# Binder design notes: a two-helix minibinder on a BlaI/MecI/CopY family regulator

The site on this target poses a mixed chemical problem. Its surface is mostly helical, with greasy and aromatic side chains exposed in patches, but acidic and basic residues sit among and around them. A binder must cover the nonpolar patches without burying a charge that has no partner, and must offer suitable partners to the charged residues nearby.

The target is a BlaI/MecI/CopY family transcriptional regulator from Erysipelotrichaceae; the sequence shown may be one domain of it. The binder is a 77-residue minibinder built from two helices joined by a loop.

Target sequence: MNHSLSNAEIKIAEIVWEHPGISSMETVRLCAEKFGWKKSTVFTLIRRMSQKKLLLSLDHCLEMTISRQKYLDEMASEVIQDDFSGSLPLFLTSFMRANTLTEAEVKELKKLISDYPGKEEHDG

Starting binder sequence: MSEADRREARRLQRQRRRVFRQALRLLRQAPRALARVRREGSFEALDELKRLVKEINALARRMEELVARWEAVMARS

Here is the predicted structure of the unmutated complex.
Amino acid sequence: MNHSLSNAEIKIAEIVWEHPGISSMETVRLCAEKFGWKKSTVFTLIRRMSQKKLLLSLDHCLEMTISRQKYLDEMASEVIQDDFSGSLPLFLTSFMRANTLTEAEVKELKKLISDYPGKEEHDG
Amino acid sequence: MSEADRREARRLQRQRRRVFRQALRLLRQAPRALARVRREGSFEALDELKRLVKEINALARRMEELVARWEAVMARS
Repeated sequence: MNHSLSNAEIKIAEIVWEHPGISSMETVRLCAEKFGWKKSTVFTLIRRMSQKKLLLSLDHCLEMTISRQKYLDEMASEVIQDDFSGSLPLFLTSFMRANTLTEAEVKELKKLISDYPGKEEHDG
Repeated sequence: MSEADRREARRLQRQRRRVFRQALRLLRQAPRALARVRREGSFEALDELKRLVKEINALARRMEELVARWEAVMARS
């Protein structure tokens, strides 16, 4: 299940992260000023963000359920984990099938694997 | 195998090594790009990391293609 914010939703999220507790109507006003968006567009996006459990609306006030930095950290970790699951193994397998690696290339690959960042999960 | 096949095989080998070196350059950048996202906390840094991984994926697909073509040349021998 994808829990990421769309580009439009990020624009609302930036407003709410900067102004925790901002009213939904003040958010509509700012989005109209900054992006030319209609009220219906803003409420639709707020509803989608709430369905993803990334935004909470209580007493007409909005707050994000995750800090801006934590959101960015989680998205970056997902990007790197996808790389570990697909592109790096495919690259190594494809190259090694067709070539004998030089000693220098082996040394460099060992260092890259050792230094490559990954999530704490060991997904195969 | 024919001389034309040998020339194609050598050309494919040069292309594979070029793709390999390009991929290594991008892979060395990945830890720095991730650290930048965590340090700077910007969506611009996240977008840069995404572009880098997309390029690595494209190079991996290119390598797979070059290997398949090389295998096809070798099978004609």

Everything reported here, structures and outcomes alike, came from computational models; nothing was measured at the bench.

In the modelled starting complex, helix 1 of the binder ran along target residues Phe91, Phe95, Leu112 and Pro117, with Arg17 and Arg28 facing the target's Glu105 and Glu108. Helix 2 placed Phe43 in a pocket lined by the target's Ile10, Glu14, Trp17, Arg68, Tyr71 and Leu72, and continued past Ala76, Val79 and Ser87 towards Ala98. Each mutant below was compared with the parent sequence, meaning the best design up to that point.

1. The first mutant carried Leu24Gln in helix 1 and Phe43Tyr at the start of helix 2. It was predicted to be strongly deleterious, and the parent sequence was kept. Leu24 had packed against the target's Leu112, and Phe43 had filled its pocket. The model gave no trustworthy pose for the mutant, so its new contacts are unknown. Both edits added polarity at nonpolar contacts, which may have hurt, but their effects cannot be separated.

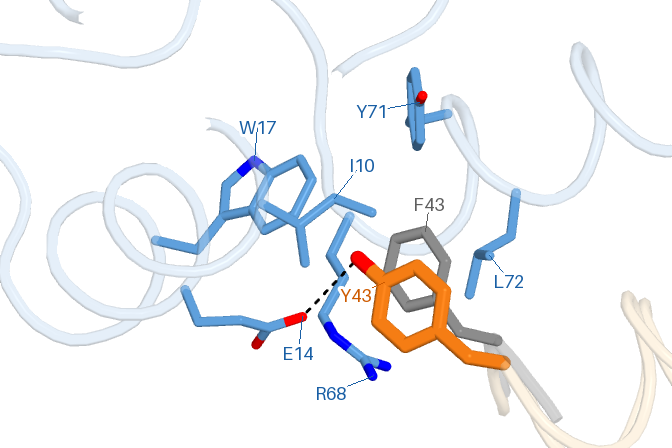
Close-up of Phe43Tyr, with the old side chain in gray, the new one in orange and target residues Ile10, Glu14, Trp17, Arg68, Tyr71 and Leu72 in blue. Only one of the repeated predictions is pictured each time, with dashes for its possible hydrogen bonds; the description keeps to bonds found in a majority of the models.

2. Glu71Asp, near the end of helix 2, was predicted to be neutral, so the parent sequence stood. Glu71 had made only slight contact with the target's Arg97, whereas Asp71 formed a salt bridge with it. Elsewhere, Leu27 and Ala30 lost their packing on Tyr116. Those losses may have offset the new charge pairing.

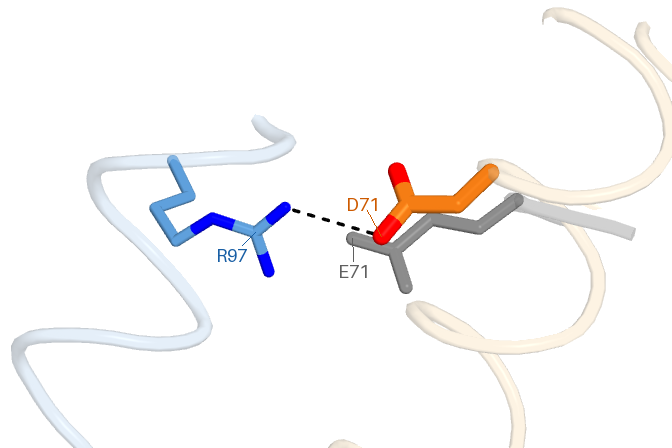
Close-up of Glu71Asp beside target residue Arg97.

3. Leu24Phe in helix 1 was combined with Glu64Tyr in helix 2. Predicted affinity was essentially unchanged, and neither edit was carried forward. Phe24 extended the old contact with Leu112 to Glu108 and Leu109, and Tyr64 packed against the target's Leu90, where Glu64 had hardly touched anything. Meanwhile, Arg17 lost its salt bridge with Glu105 and Arg16 its packing on Ala98, so the added bulk may simply have traded some contacts for others.

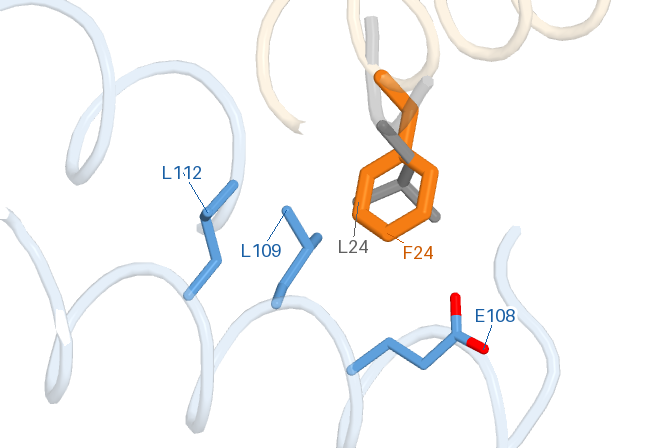
Close-up of Leu24Phe with target residues Glu108, Leu109 and Leu112.

4. The next mutant paired Arg38Thr, late in helix 1, with Ala60Ile in the middle of helix 2. The pair was predicted to be neutral, and the parent sequence did not change. Arg38 had only grazed the target; Thr38 hydrogen-bonded to Asp73 and, through its own backbone, to Gln69. Ile60 kept the packing on Phe91 and added Ser87. Losses at Arg28 and Leu49 may have cancelled these gains.

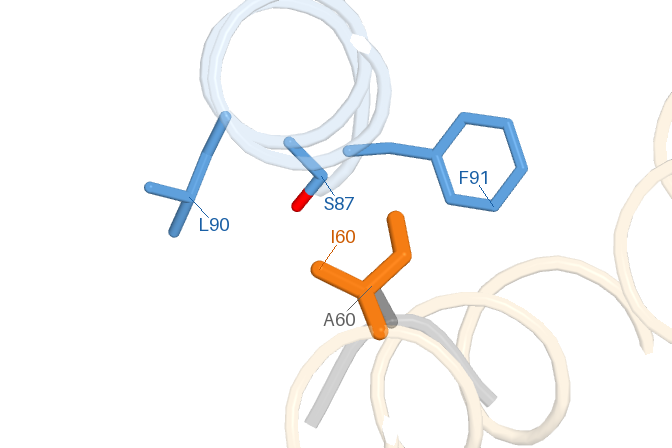
Close-up of Ala60Ile with target residues Ser87, Leu90 and Phe91.

5. Arg38Lys and Leu49Tyr were introduced together, in helix 1 and helix 2 respectively. Predicted affinity decreased sharply, and both were dropped. Leu49 had packed on the target's Ala76, Val79 and Ile80, while Arg38 had made only light contact. No reliable pose was available for the mutant. The larger, more polar tyrosine may have fitted this nonpolar patch poorly, though the pairing leaves that unproven.

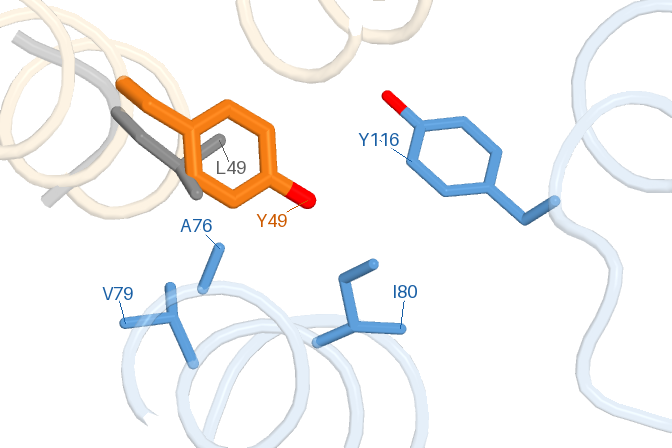
Close-up of Leu49Tyr with target residues Ala76, Val79, Ile80 and Tyr116.

6. Arg28His in helix 1 and Phe43Leu in helix 2 made up this mutant, which was predicted to diminish binding severely. The parent sequence was retained. Arg28 had held a salt bridge with the target's Glu108 and packed on Leu112; Phe43 had occupied its mostly nonpolar pocket. With no dependable pose, the replacements' contacts cannot be described. Losing the arginine's firm positive charge, the aromatic ring, or both may have been costly.

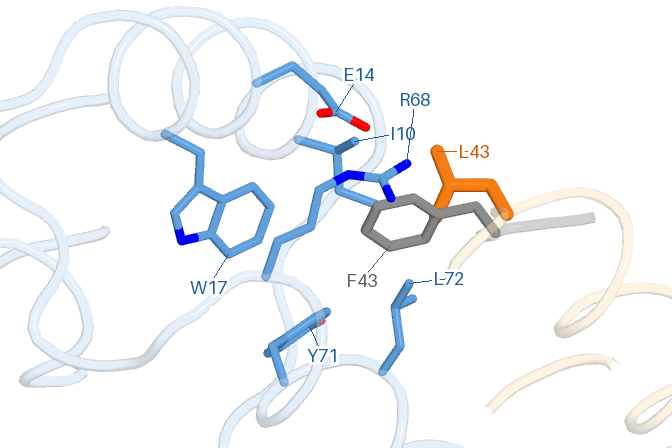
Close-up of Phe43Leu with target residues Ile10, Glu14, Trp17, Arg68, Tyr71 and Leu72.

7. Pro31Asn and Leu34Phe, both in helix 1, were tested as a pair. They were predicted to be beneficial, and both entered the parent sequence. Pro31 had packed on the target's Pro117, a contact that Asn31 largely gave up. Phe34 kept Leu34's packing on Ala76 and Pro117 and added Ile80. The larger nonpolar side chain may have helped, but the share due to each edit is unknown.

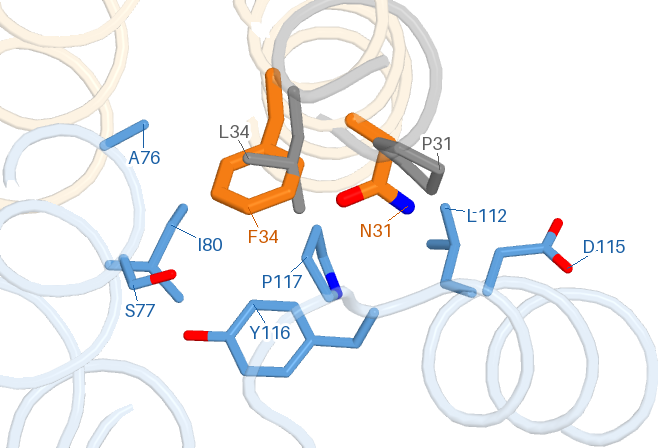
Close-up of Leu34Phe and Pro31Asn with target residues Ala76, Ser77, Ile80, Leu112, Asp115, Tyr116 and Pro117.

8. Two helix 2 edits came next, Leu49Lys and Val67Asp. Together they were predicted to be strongly deleterious, leaving the parent sequence as it was. Leu49 had covered Ala76, Val79 and Ile80 of the target, and Val67 had packed on Ser94. The mutant had no pose worth interpreting. Putting a charge at each of these packed positions may have been unfavorable, but the blame cannot be divided.

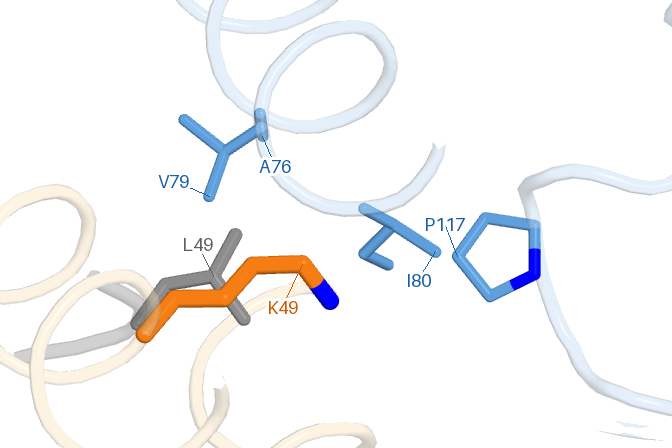
Close-up of Leu49Lys with target residues Ala76, Val79, Ile80 and Pro117.

9. Ala23Met, in helix 1, left predicted affinity about where it was and was not adopted. Both the small alanine and the longer methionine packed on the target's Phe91. Ala60 and Val67 in helix 2 also gained contacts, with Ser87 and Arg97. Extra nonpolar length at this position apparently added little.

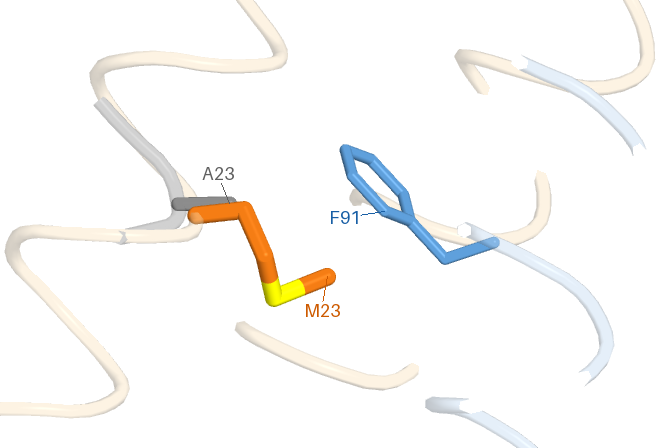
Close-up of Ala23Met with target residue Phe91.

10. Asn57Leu, in helix 2, was predicted to be deleterious, and the parent sequence kept its asparagine. The Asn57 side chain had hydrogen-bonded to the target's Ser87 and to the backbone of Asp83. Leu57 still packed on Ser87 but could form neither hydrogen bond, a likely reason for the decline. Met63 also lost its packing on Phe91.

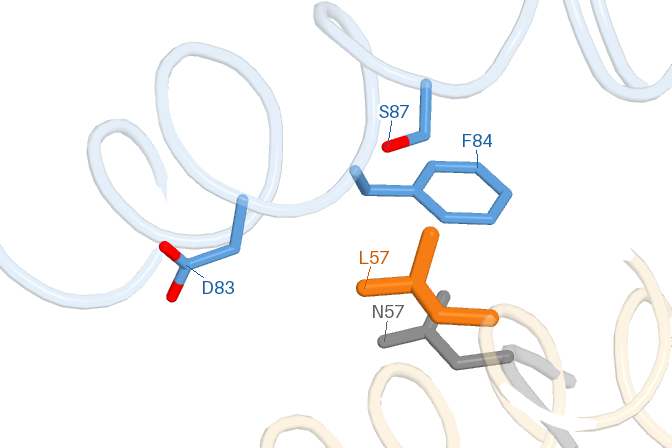
Close-up of Asn57Leu with target residues Asp83, Phe84 and Ser87.

11. This mutant joined Val37Glu in helix 1 to Met63Tyr in helix 2. It was predicted to diminish binding by a wide margin, and neither edit was kept. Glu37 still packed on Leu72 and Ala76 but brought a negative charge close to the target's Asp73. Tyr63 exchanged Met63's contact with Phe91 for one with Ser94 while staying on Phe95. Repulsion between like charges is a plausible cause, though Met63Tyr may have contributed.

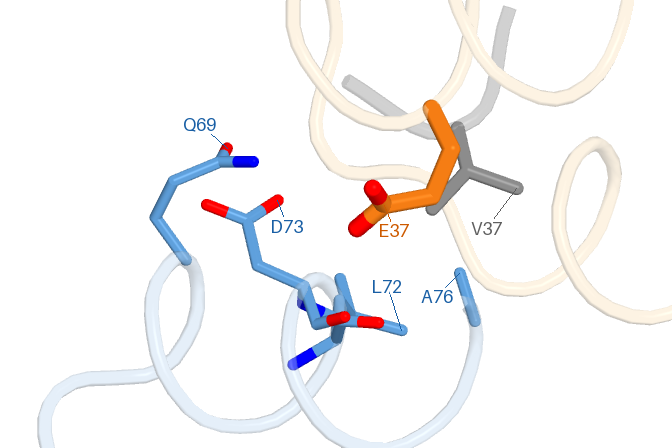
Close-up of Val37Glu with target residues Gln69, Leu72, Asp73 and Ala76.

12. Arg16Met and Val19Ile, one turn apart in helix 1, were predicted to boost binding as a pair, and both were carried forward. Arg16 had hydrogen-bonded to the backbone of the target's Ala98; Met16 instead packed on Ala98 and Phe95. Ile19 packed on Phe91, which Val19 had only approached. Greater nonpolar coverage may explain the gain, without showing which edit mattered more.

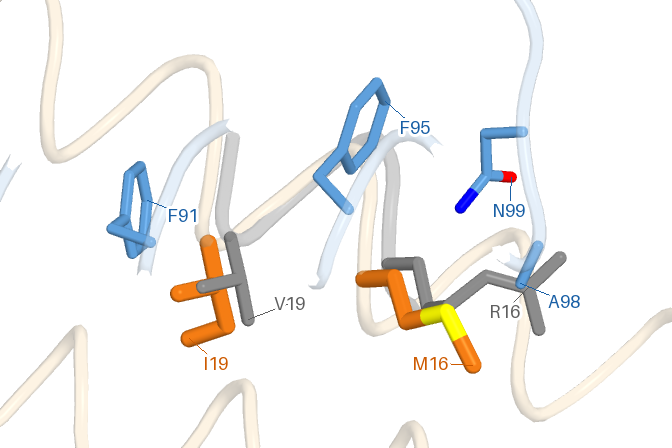
Close-up of Arg16Met and Val19Ile with target residues Phe91, Phe95, Ala98 and Asn99.

13. Arg21Lys, in helix 1, was predicted to be neutral, and Arg21 remained in the parent sequence. The arginine had formed a salt bridge with the target's Glu105, while the lysine held no stable contact. Arg17 could still serve the same glutamate, which may be why the loss mattered little.

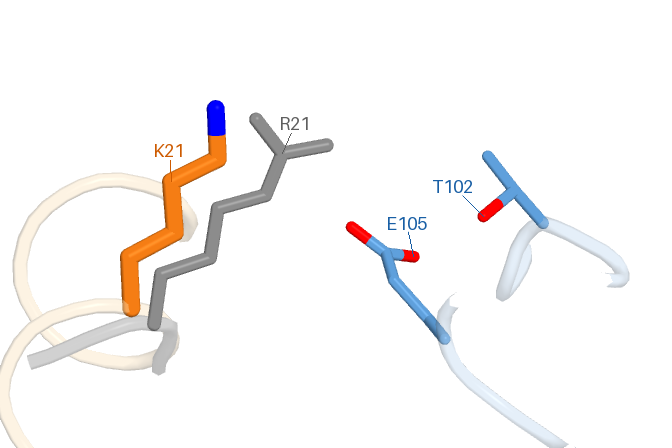
Close-up of Arg21Lys with target residues Thr102 and Glu105.

14. Ser42Leu, in the loop between the helices, did not noticeably alter predicted affinity, so the serine stayed. Both side chains lay at the margin of the interface, within slight reach of the target's Leu72. With so little contact before or after, a neutral result is unsurprising.

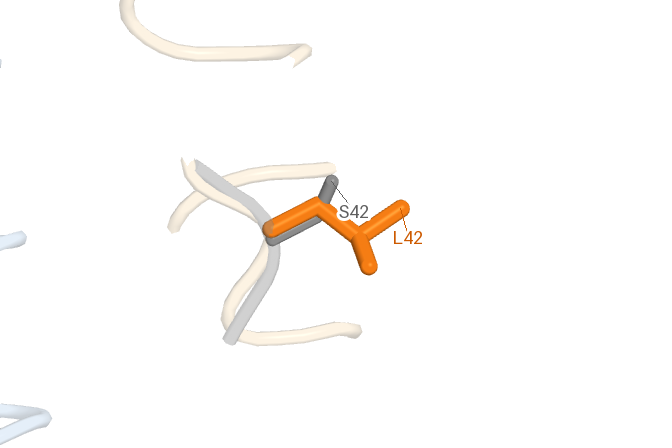
Close-up of Ser42Leu, with no target residue close enough to be drawn.

15. Leu27Asn in helix 1 and Leu46Asn in helix 2 were made together, with a predicted effect close to zero. The parent sequence kept both leucines. Asn27 lost packing on the target's Phe84 and Leu88 but kept Leu112; Asn46 kept Leu72 but lost Met75 and Ala76. The contacts do not explain why so much lost nonpolar packing carried no clear predicted cost.

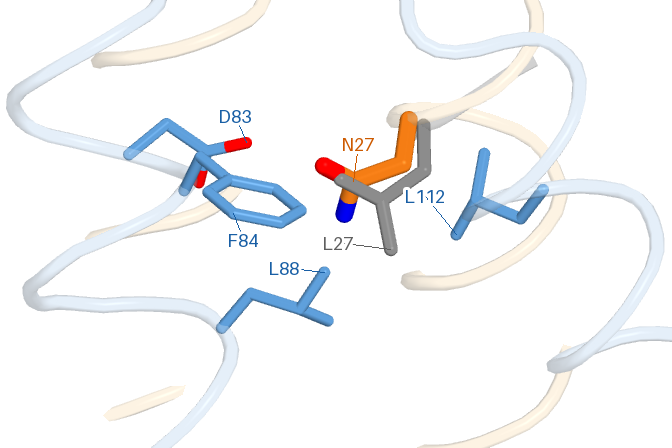
Close-up of Leu27Asn with target residues Asp83, Phe84, Leu88 and Leu112.

16. Phe43Asp, at the start of helix 2, was predicted to be deleterious on its own, and Phe43 was retained. Asp43 formed a salt bridge with the target's Arg68, but it sat near the like-charged Glu14 and gave up the aromatic packing on Ile10, Trp17, Tyr71 and Leu72. One favorable charge pair probably did not repay those losses.

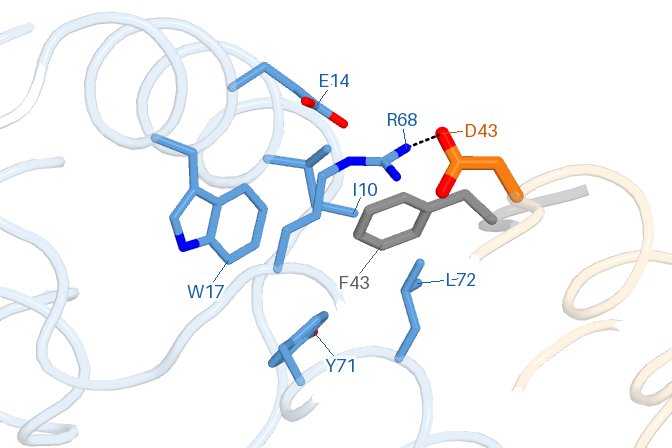
Close-up of Phe43Asp with target residues Ile10, Glu14, Trp17, Arg68, Tyr71 and Leu72.

17. Arg21Asn in helix 1 was combined with Glu64Asp in helix 2. The mutant was predicted to be neutral and was not adopted. Asn21 lost the salt bridge with the target's Glu105, whereas Asp64 gained a hydrogen bond to Ser94. These changes may have balanced, or each may have mattered little.

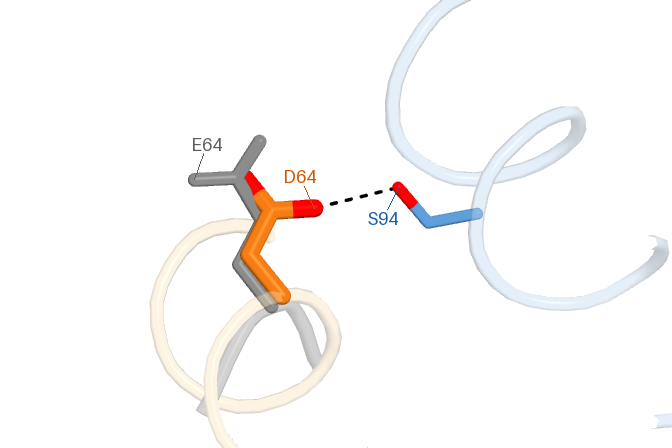
Close-up of Glu64Asp with target residue Ser94.

18. Val53Asn, in helix 2, was predicted to be beneficial as a single edit, and it joined the parent sequence. Val53 had packed on the target's Val79, Asp83 and Phe84. Asn53 kept Val79 and hydrogen-bonded to both Asp82 and Asp83. A polar side chain probably suited this acidic edge better than a purely nonpolar one.

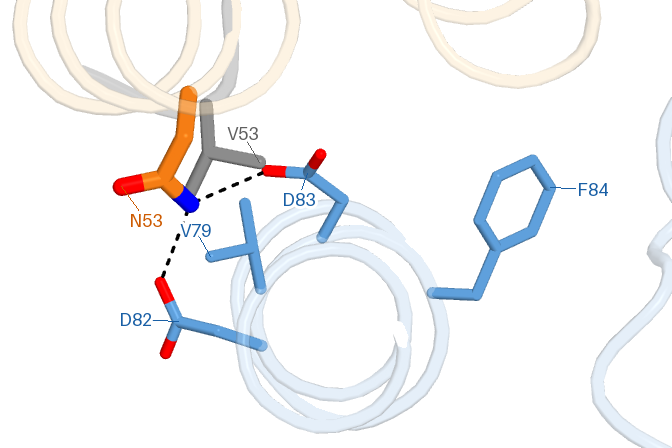
Close-up of Val53Asn with target residues Val79, Asp82, Asp83 and Phe84.

19. Leu59Phe and Ala60Gly, neighbors in helix 2, were predicted to be neutral together, and the parent sequence was unchanged. Leu59 and Ala60 had both packed on the target's Phe91; Phe59 and Gly60 hardly reached it. Arg38 gained a salt bridge with Asp73, which may have compensated.

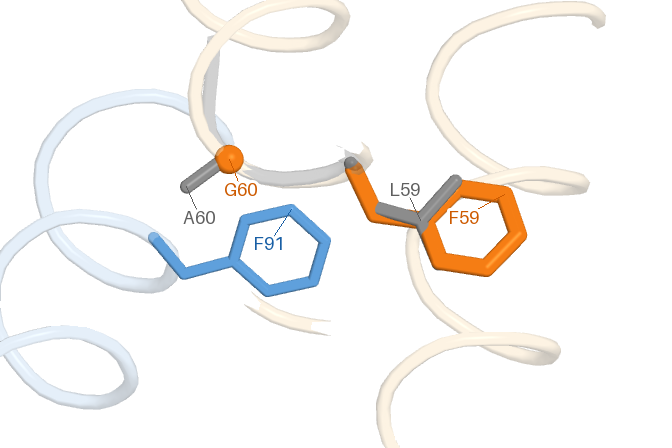
Close-up of Ala60Gly and Leu59Phe with target residue Phe91.

The best design was therefore the parent sequence after mutant 18, carrying Pro31Asn, Leu34Phe, Arg16Met, Val19Ile and Val53Asn. Its predicted affinity was far higher than that of the starting design.

Final binder sequence: MSEADRREARRLQRQMRRIFRQALRLLRQANRAFARVRREGSFEALDELKRLNKEINALARRMEELVARWEAVMARS

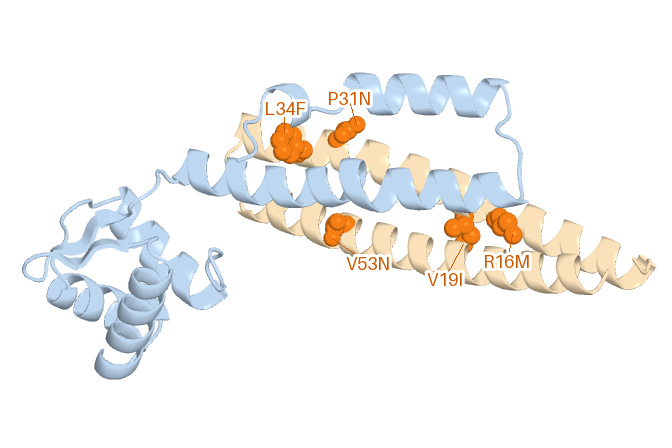
The whole final complex, with the target in pale blue, the binder in pale orange and the side chains that differ from the start as orange spheres.

## What this target wants from a binder

The predictions favored an aromatic, nonpolar side chain at binder position 43, in the pocket around Trp17, Tyr71 and Leu72. Aspartate there was unfavorable by itself; tyrosine and leucine appeared only in poor pairs, so their own effects remain uncertain. Position 34 may favor phenylalanine against Ala76, Ile80 and Pro117, and positions 16 and 19 may favor methionine and isoleucine along Phe91, Phe95 and Ala98, although these gains also came from paired edits.

Near Asp82, Asp83 and Ser87, the clearest preference was for hydrogen-bonding side chains: asparagine was favored over valine at position 53 and over leucine at position 57. Leucine at 49 and valine at 37 are sensible to keep, since the mutants that replaced them fared badly, but always with a second edit. A negative charge facing Asp73 is best avoided.

Positions 21, 23 and 42 tolerated single edits with little predicted change, so they offer room for other design needs. Position 60 also seemed tolerant, though only in pairs. The neutral result for asparagine at 27 and 46 is a caution: losing nonpolar contacts did not always lower predicted affinity, so a contact alone does not show that a side chain is essential.